Mutating a helical minibinder against a grass histone-fold protein

The surface to be covered is mostly helical, a mix of hydrophobic and acidic side chains with a few loop residues alongside. It belongs to a transcription factor CBF/NF-Y/archaeal histone domain-containing protein from the grasses (Poaceae).

Target sequence: RRAGAGLAMSEAVGTPESGGAKEQERFLPIANIGRIMRRGVPENGKIAKDAKESIQECVSEFISFITSEASDKCMKEKRKTINGDDLIWSMGTLGFEDYVEPLKLYLKLYREEF

Starting minibinder, 72 residues: MTEEELEATKKRFREEIKENLKKIGEVEAKLAKVKAGEAGDDPLSNAIEYEAQIFTLKLRNGRLNTILAKNA

This is the structural model for those sequences.
Amino acid sequence: RRAGAGLAMSEAVGTPESGGAKEQERFLPIANIGRIMRRGVPENGKIAKDAKESIQECVSEFISFITSEASDKCMKEKRKTINGDDLIWSMGTLGFEDYVEPLKLYLKLYREEF
Amino acid sequence: MTEEELEATKKRFREEIKENLKKIGEVEAKLAKVKAGEAGDDPLSNAIEYEAQIFTLKLRNGRLNTILAKNA
Repeated sequence: RRAGAGLAMSEAVGTPESGGAKEQERFLPIANIGRIMRRGVPENGKIAKDAKESIQECVSEFISFITSEASDKCMKEKRKTINGDDLIWSMGTLGFEDYVEPLKLYLKLYREEF
Repeated sequence: MTEEELEATKKRFREEIKENLKKIGEVEAKLAKVKAGEAGDDPLSNAIEYEAQIFTLKLRNGRLNTILAKNA
């Protein structure tokens, strides 16, 4: 448990640790964040840089949170590769229940096309 | 990791959770002013910024609490 506890604590500590500069460098490119945000604002609306940067950090934290819990489930089931079902389960478990049924539909359609 | 190192890390996490809760409250006050029409030149961008900051801090605390629970 000490080795396992050290690993799990290292994942969390990695986010708030002195390695924060490396974590910040791994944010999604701000241009990509802005392009996605354009879809959700009025055609004549403007998006300030601070808003883009806040969303950038938010998205990174969200992905890390969901992925970490999905990874834990995957490891407990003795699997190495997280799949879409793991991520959907994680979202339901972590309080994002409203996304679960739409994402199940998306995943079903994605798998039927690809 | 030693028992002492583990407990020190848990203490840091609990302190971070408290700091994040304080920050959430501060940003929620700013967001309330935006929603009441009291803030600034760009209420859409300000609302996005403040909502994203609050959500980020809540996600961070969710992760820290999950780790603390799994290592209790």

All structures and outcomes here are computed, and none has been checked by experiment. The starting binder has no reliable placement on the target. Each design is made from and compared with the parent, the best design so far, and replaces it only by ranking better.

1. Q: What does L44F, in the binder's second helix, do? A: It ranks worse than the parent. Neither leucine nor the larger phenylalanine gives a trustworthy model of the complex, so contacts cannot explain the difference.

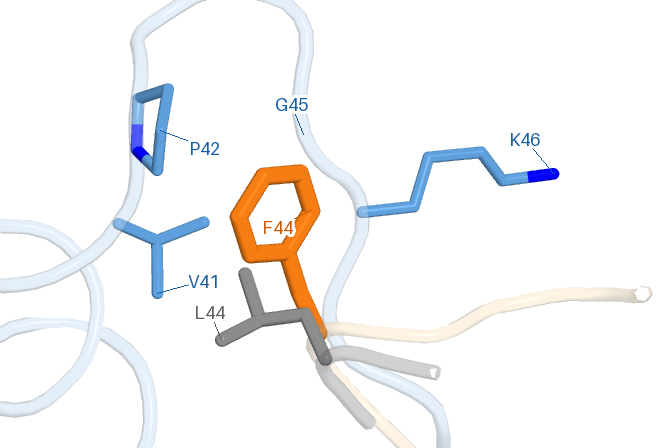
L44F near target Val41, Pro42, Gly45 and Lys46, with the old side chain gray, the new one orange and target residues blue. Only one of the repeated predictions is pictured each time, with dashes for its possible hydrogen bonds; a bond that most other predictions lack is treated as absent in the text.

2. Q: What about T66V, farther along that helix? A: This design scores above the parent and replaces it. The binder now takes a defined position, with Val66 against target Phe65. Valine has a methyl where threonine has a hydroxyl, which probably suits the aromatic neighbor better.

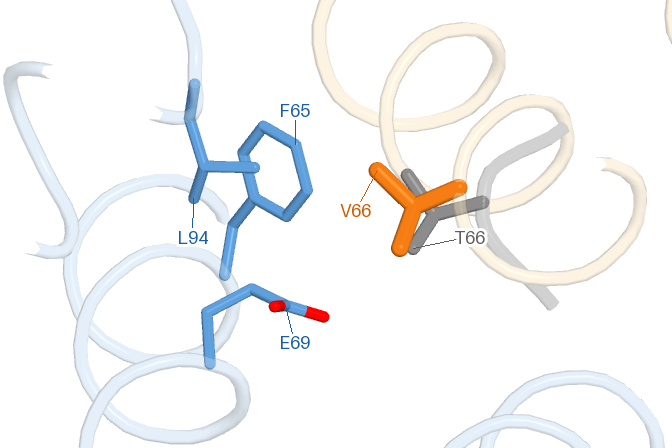
T66V with target Phe65, Glu69 and Leu94.

3. Q: How does R12N, in the first helix, fare? A: It is a far poorer predicted binder. Arg12 only grazes target Val13, yet with asparagine the binder's placement becomes uncertain. So slight a contact hardly explains the loss, though asparagine's low helix propensity may contribute.

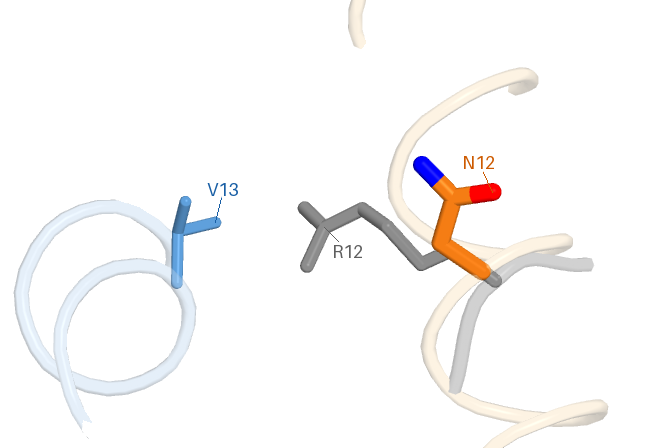
R12N beside target Val13.

4. Q: What follows from K70N, near the binder's C-terminus? A: The design ranks far worse. Lys70 forms salt bridges with target Glu69 and Asp72. Short, neutral asparagine cannot replace them, which likely explains why the binder no longer docks convincingly.

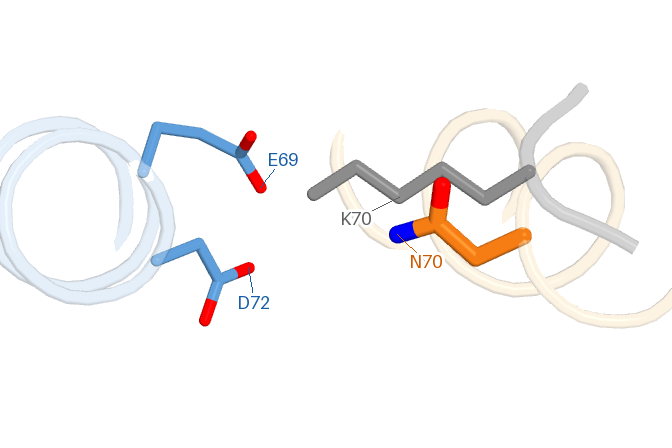
K70N with target Glu69 and Asp72.

5. Q: What happens when R60E reverses a charge in the second helix? A: It is predicted to destabilize the complex greatly. Arg60 lies against target Glu61 and forms salt bridges with it and Glu57. Glutamate would presumably repel both, and no dependable arrangement emerges.

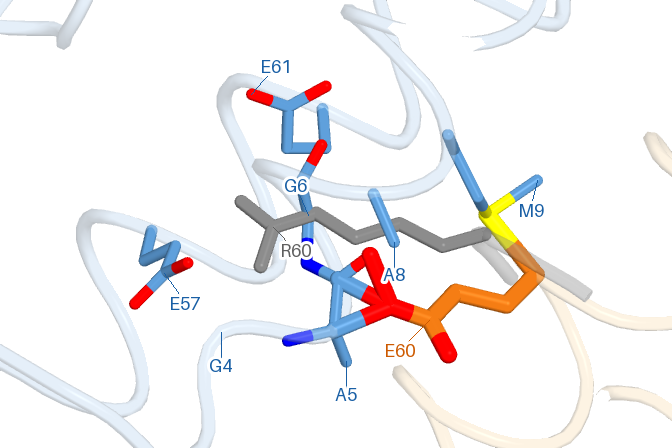
R60E with target residues including Met9, Glu57 and Glu61.

6. Q: How does K70R compare with the parent? A: It scores about the same, so Lys70 stays. Arginine keeps the salt bridges to target Glu69 and Asp72 and, like lysine, sits near the positive target Lys76. Taken with K70N, this suggests that a long, positive side chain matters more than its exact shape.

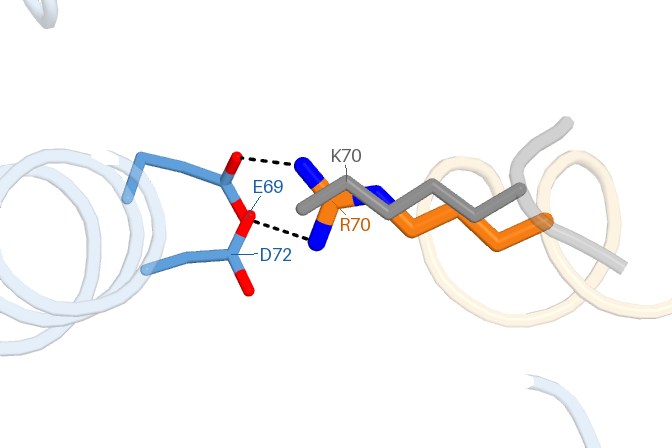
K70R with target Glu69 and Asp72.

7. Q: And R60D? A: It scores far below the parent. Aspartate cannot make arginine's salt bridges to target Glu57 and Glu61, and the binder's position is again unresolved. Two acids of different lengths fare alike, pointing to charge as the likely cause.

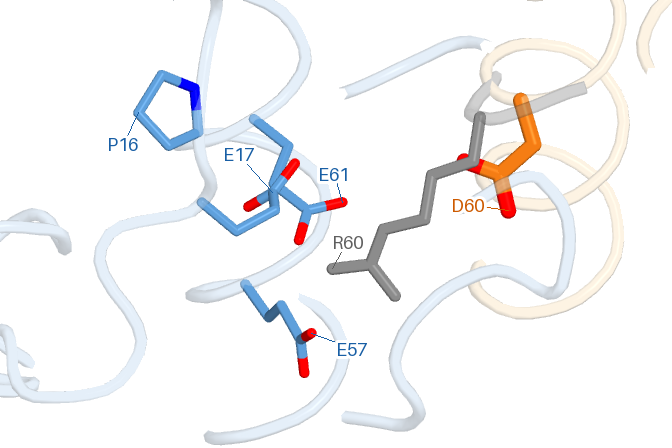
R60D with target Pro16, Glu17, Glu57 and Glu61.

8. Q: What does R63L do, one helical turn along? A: It is computed to be strongly unfavorable. Arg63 makes a salt bridge to target Glu61, hydrogen-bonds to Ser64 and rests on Phe65. Leucine could offer nonpolar contact but neither polar interaction, which may be why the binder loses its defined seat.

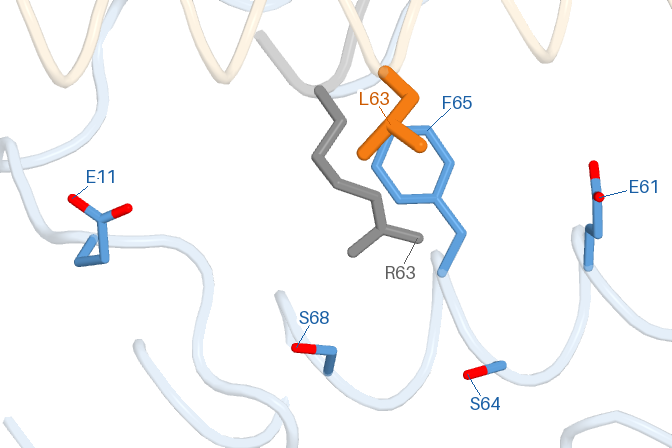
R63L with target Glu11, Glu61, Ser64, Phe65 and Ser68.

9. Q: Where does E51Q, an acid-to-amide mutation in the second helix, rank? A: Far below the parent. Glu51 has no persistent contact with the target, yet glutamine leaves the docking uncertain. The contacts do not account for this result.

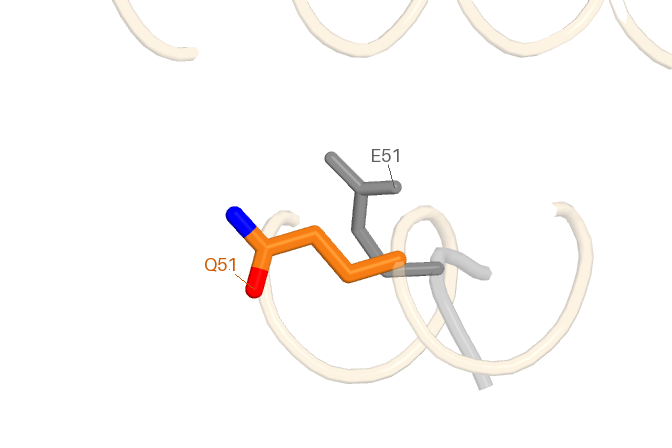
E51Q, with no target residue near enough to draw.

10. Q: What comes of pairing L21A in the first helix with F55M in the second? A: The design is a better predicted binder, and both mutations carry forward. Position 21 makes no lasting target contact before or after. Phe55 touches target Cys58, Phe62 and Phe96, whereas Met55 touches only Cys58. Flexible methionine may fit more easily, but neither mutation is tested alone, so neither can take the credit.

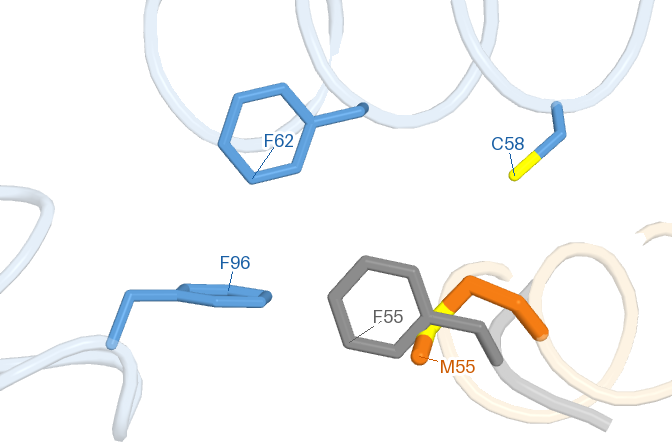
F55M with target Cys58, Phe62 and Phe96.

11. Q: How does the new parent respond to R63Y? A: The design ranks far worse. Arg63 pairs with target Glu61, hydrogen-bonds to Ser64 and lies along Ser64 and Phe65, while the tyrosine version cannot be placed reliably. Since leucine also loses, the position appears to need arginine's charge and reach.

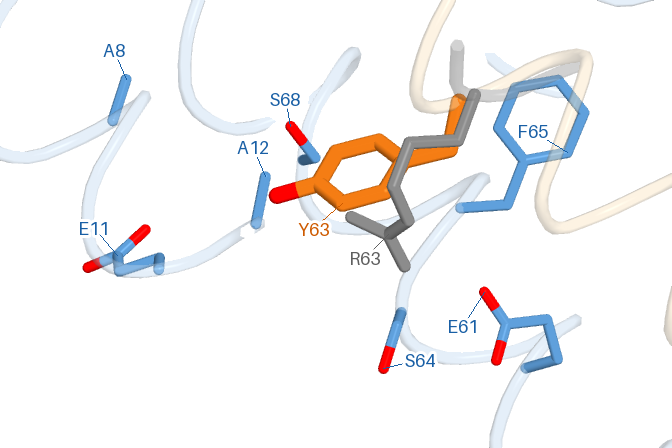
R63Y with target residues including Glu61, Ser64 and Phe65.

12. Q: What about E5F, near the N-terminus, together with V66H? A: The pair is computed to be highly unfavorable. In the parent, Glu5 has no regular partner on the target and Val66 meets target Phe65; after mutation, the complex has no clear arrangement. A polar histidine may suit Phe65 poorly, but the binder's new Phe5 could also be responsible.

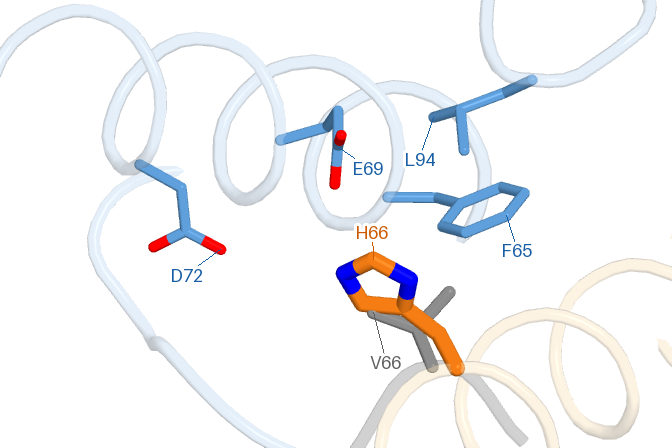
V66H with target Phe65, Glu69, Asp72 and Leu94.

13. Q: What is the effect of M55S? A: It scores far below the parent. Methionine sits against target Cys58, which the small, polar serine scarcely reaches. Binder Ile48 gains contact with target Met37, but Arg63 loses its salt bridge to target Glu61 and its hydrogen bond to Ser64. Nonpolar bulk at position 55 may help seat the rest of the helix.

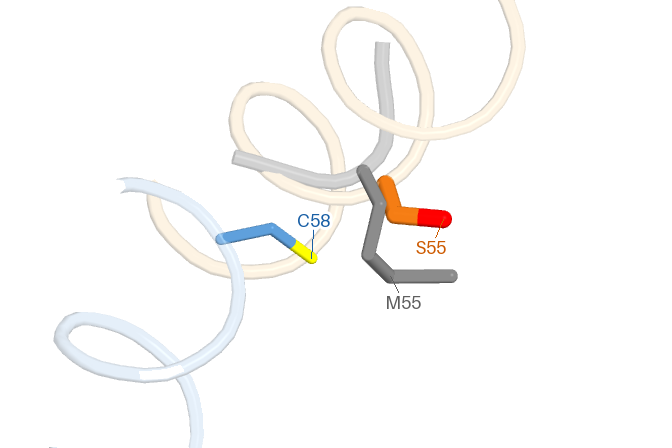
M55S beside target Cys58.

14. Q: How does E49K, a charge reversal in the second helix, fare? A: It is predicted to stabilize the complex, and this design becomes the parent. Glu49 touches target Asp50 and Ser54, bringing two negative charges together. Lysine keeps both contacts, adds target Ala51 and forms a salt bridge with Asp50, while binder Ile48 picks up target Met37. Turning repulsion into attraction is the likely benefit.

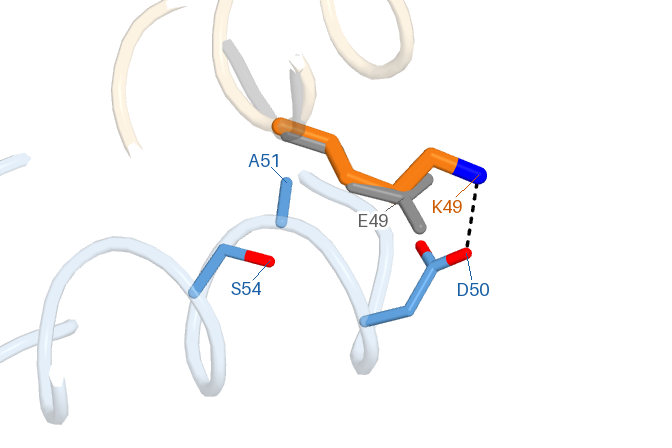
E49K with target Asp50, Ala51 and Ser54.

15. Q: What do T56Q and V66M, both in the second helix, do together? A: They give a much poorer predicted binder. Position 56 trades target Glu57 for Cys58, and position 66 trades target Phe65 for Glu69 and Leu94. Binder Leu44 gains target Val41, and Met55 gains Phe62 and Phe96, but binder Ser45, Lys49 and Ala52 lose their packing against target Ala48, Ser54 and Ile55, respectively. The longer side chains may shift the helix, though their separate effects are unknown.

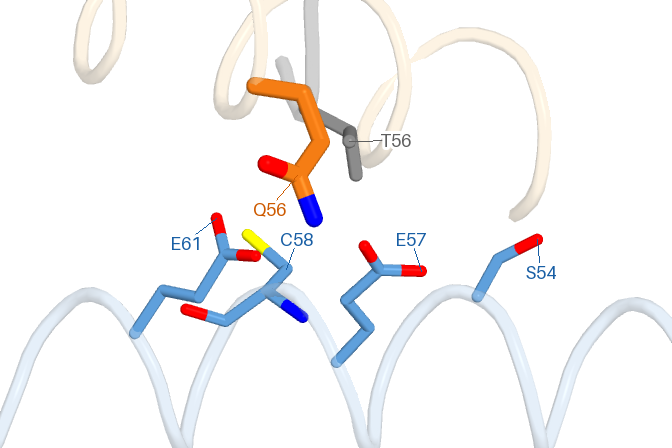
T56Q with target Ser54, Glu57, Cys58 and Glu61.

16. Q: What does F13I change in the first helix? A: The design ranks about level with the parent, so Phe13 stays. Both side chains contact target Met9 and Ala12, although with isoleucine, binder Arg63 no longer packs against target Ser64. This patch seems to accept either an aromatic or an aliphatic partner.

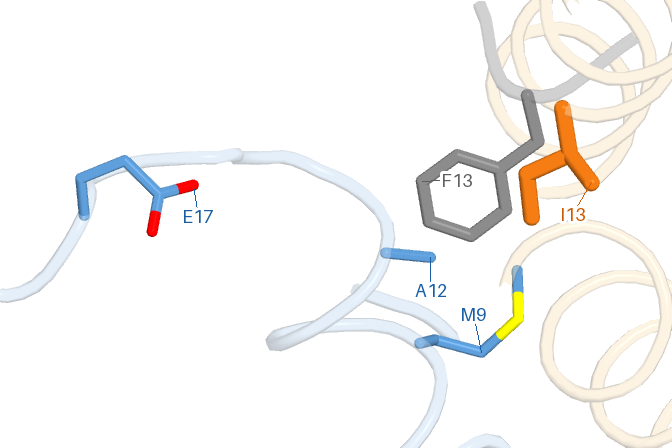
F13I with target Met9, Ala12 and Glu17.

17. Q: And A52N, in the second helix? A: It is predicted to destabilize the complex severely. Ala52 nestles against target Ser54 and Ile55, and with asparagine the binder finds no convincing position. There is probably too little room for a larger, polar group.

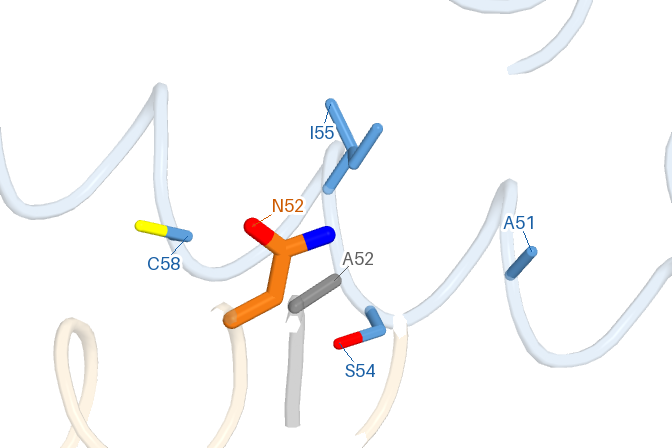
A52N with target Ala51, Ser54, Ile55 and Cys58.

The best design overall is design 14, carrying L21A, E49K, F55M and T66V. It ranks far better than the start, and its interface is predicted with confidence.

Final sequence: MTEEELEATKKRFREEIKENAKKIGEVEAKLAKVKAGEAGDDPLSNAIKYEAQIMTLKLRNGRLNVILAKNA

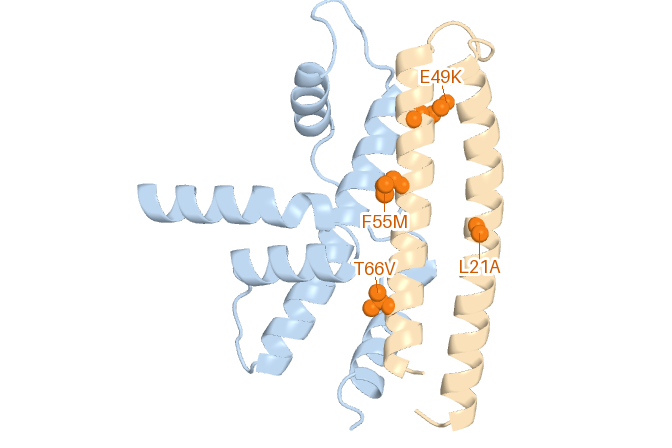
The final complex, with the target pale blue, the binder pale orange and side chains that differ from the start as orange spheres.

What, then, does this target want? The predictions favor a helix that presents positive side chains to the target's acids: Lys49 to Asp50, Arg60 to Glu57 and Glu61, and lysine or arginine at position 70 to Glu69 and Asp72. They also favor Arg63, which engages target Ser64 and Phe65 in the final design and pairs with Glu61 in earlier parents.

Between these charges, they favor nonpolar side chains of suitable size: a small alanine at 52 against target Ser54 and Ile55, a bulkier residue such as methionine at 55 against Cys58, and valine at 66 against Phe65. On the first helix, phenylalanine or isoleucine at 13 covers target Met9 and Ala12. Binder Ile48, Leu59 and Ile67 add hydrophobic contacts, though no mutation tests them.

The changes to avoid, by these predictions, are acids at 49 or 60, leucine or tyrosine at 63, asparagine at 52 or 70, and serine at 55. Binder Arg12 and Glu51 are also best kept, even though they make little or no contact with the target.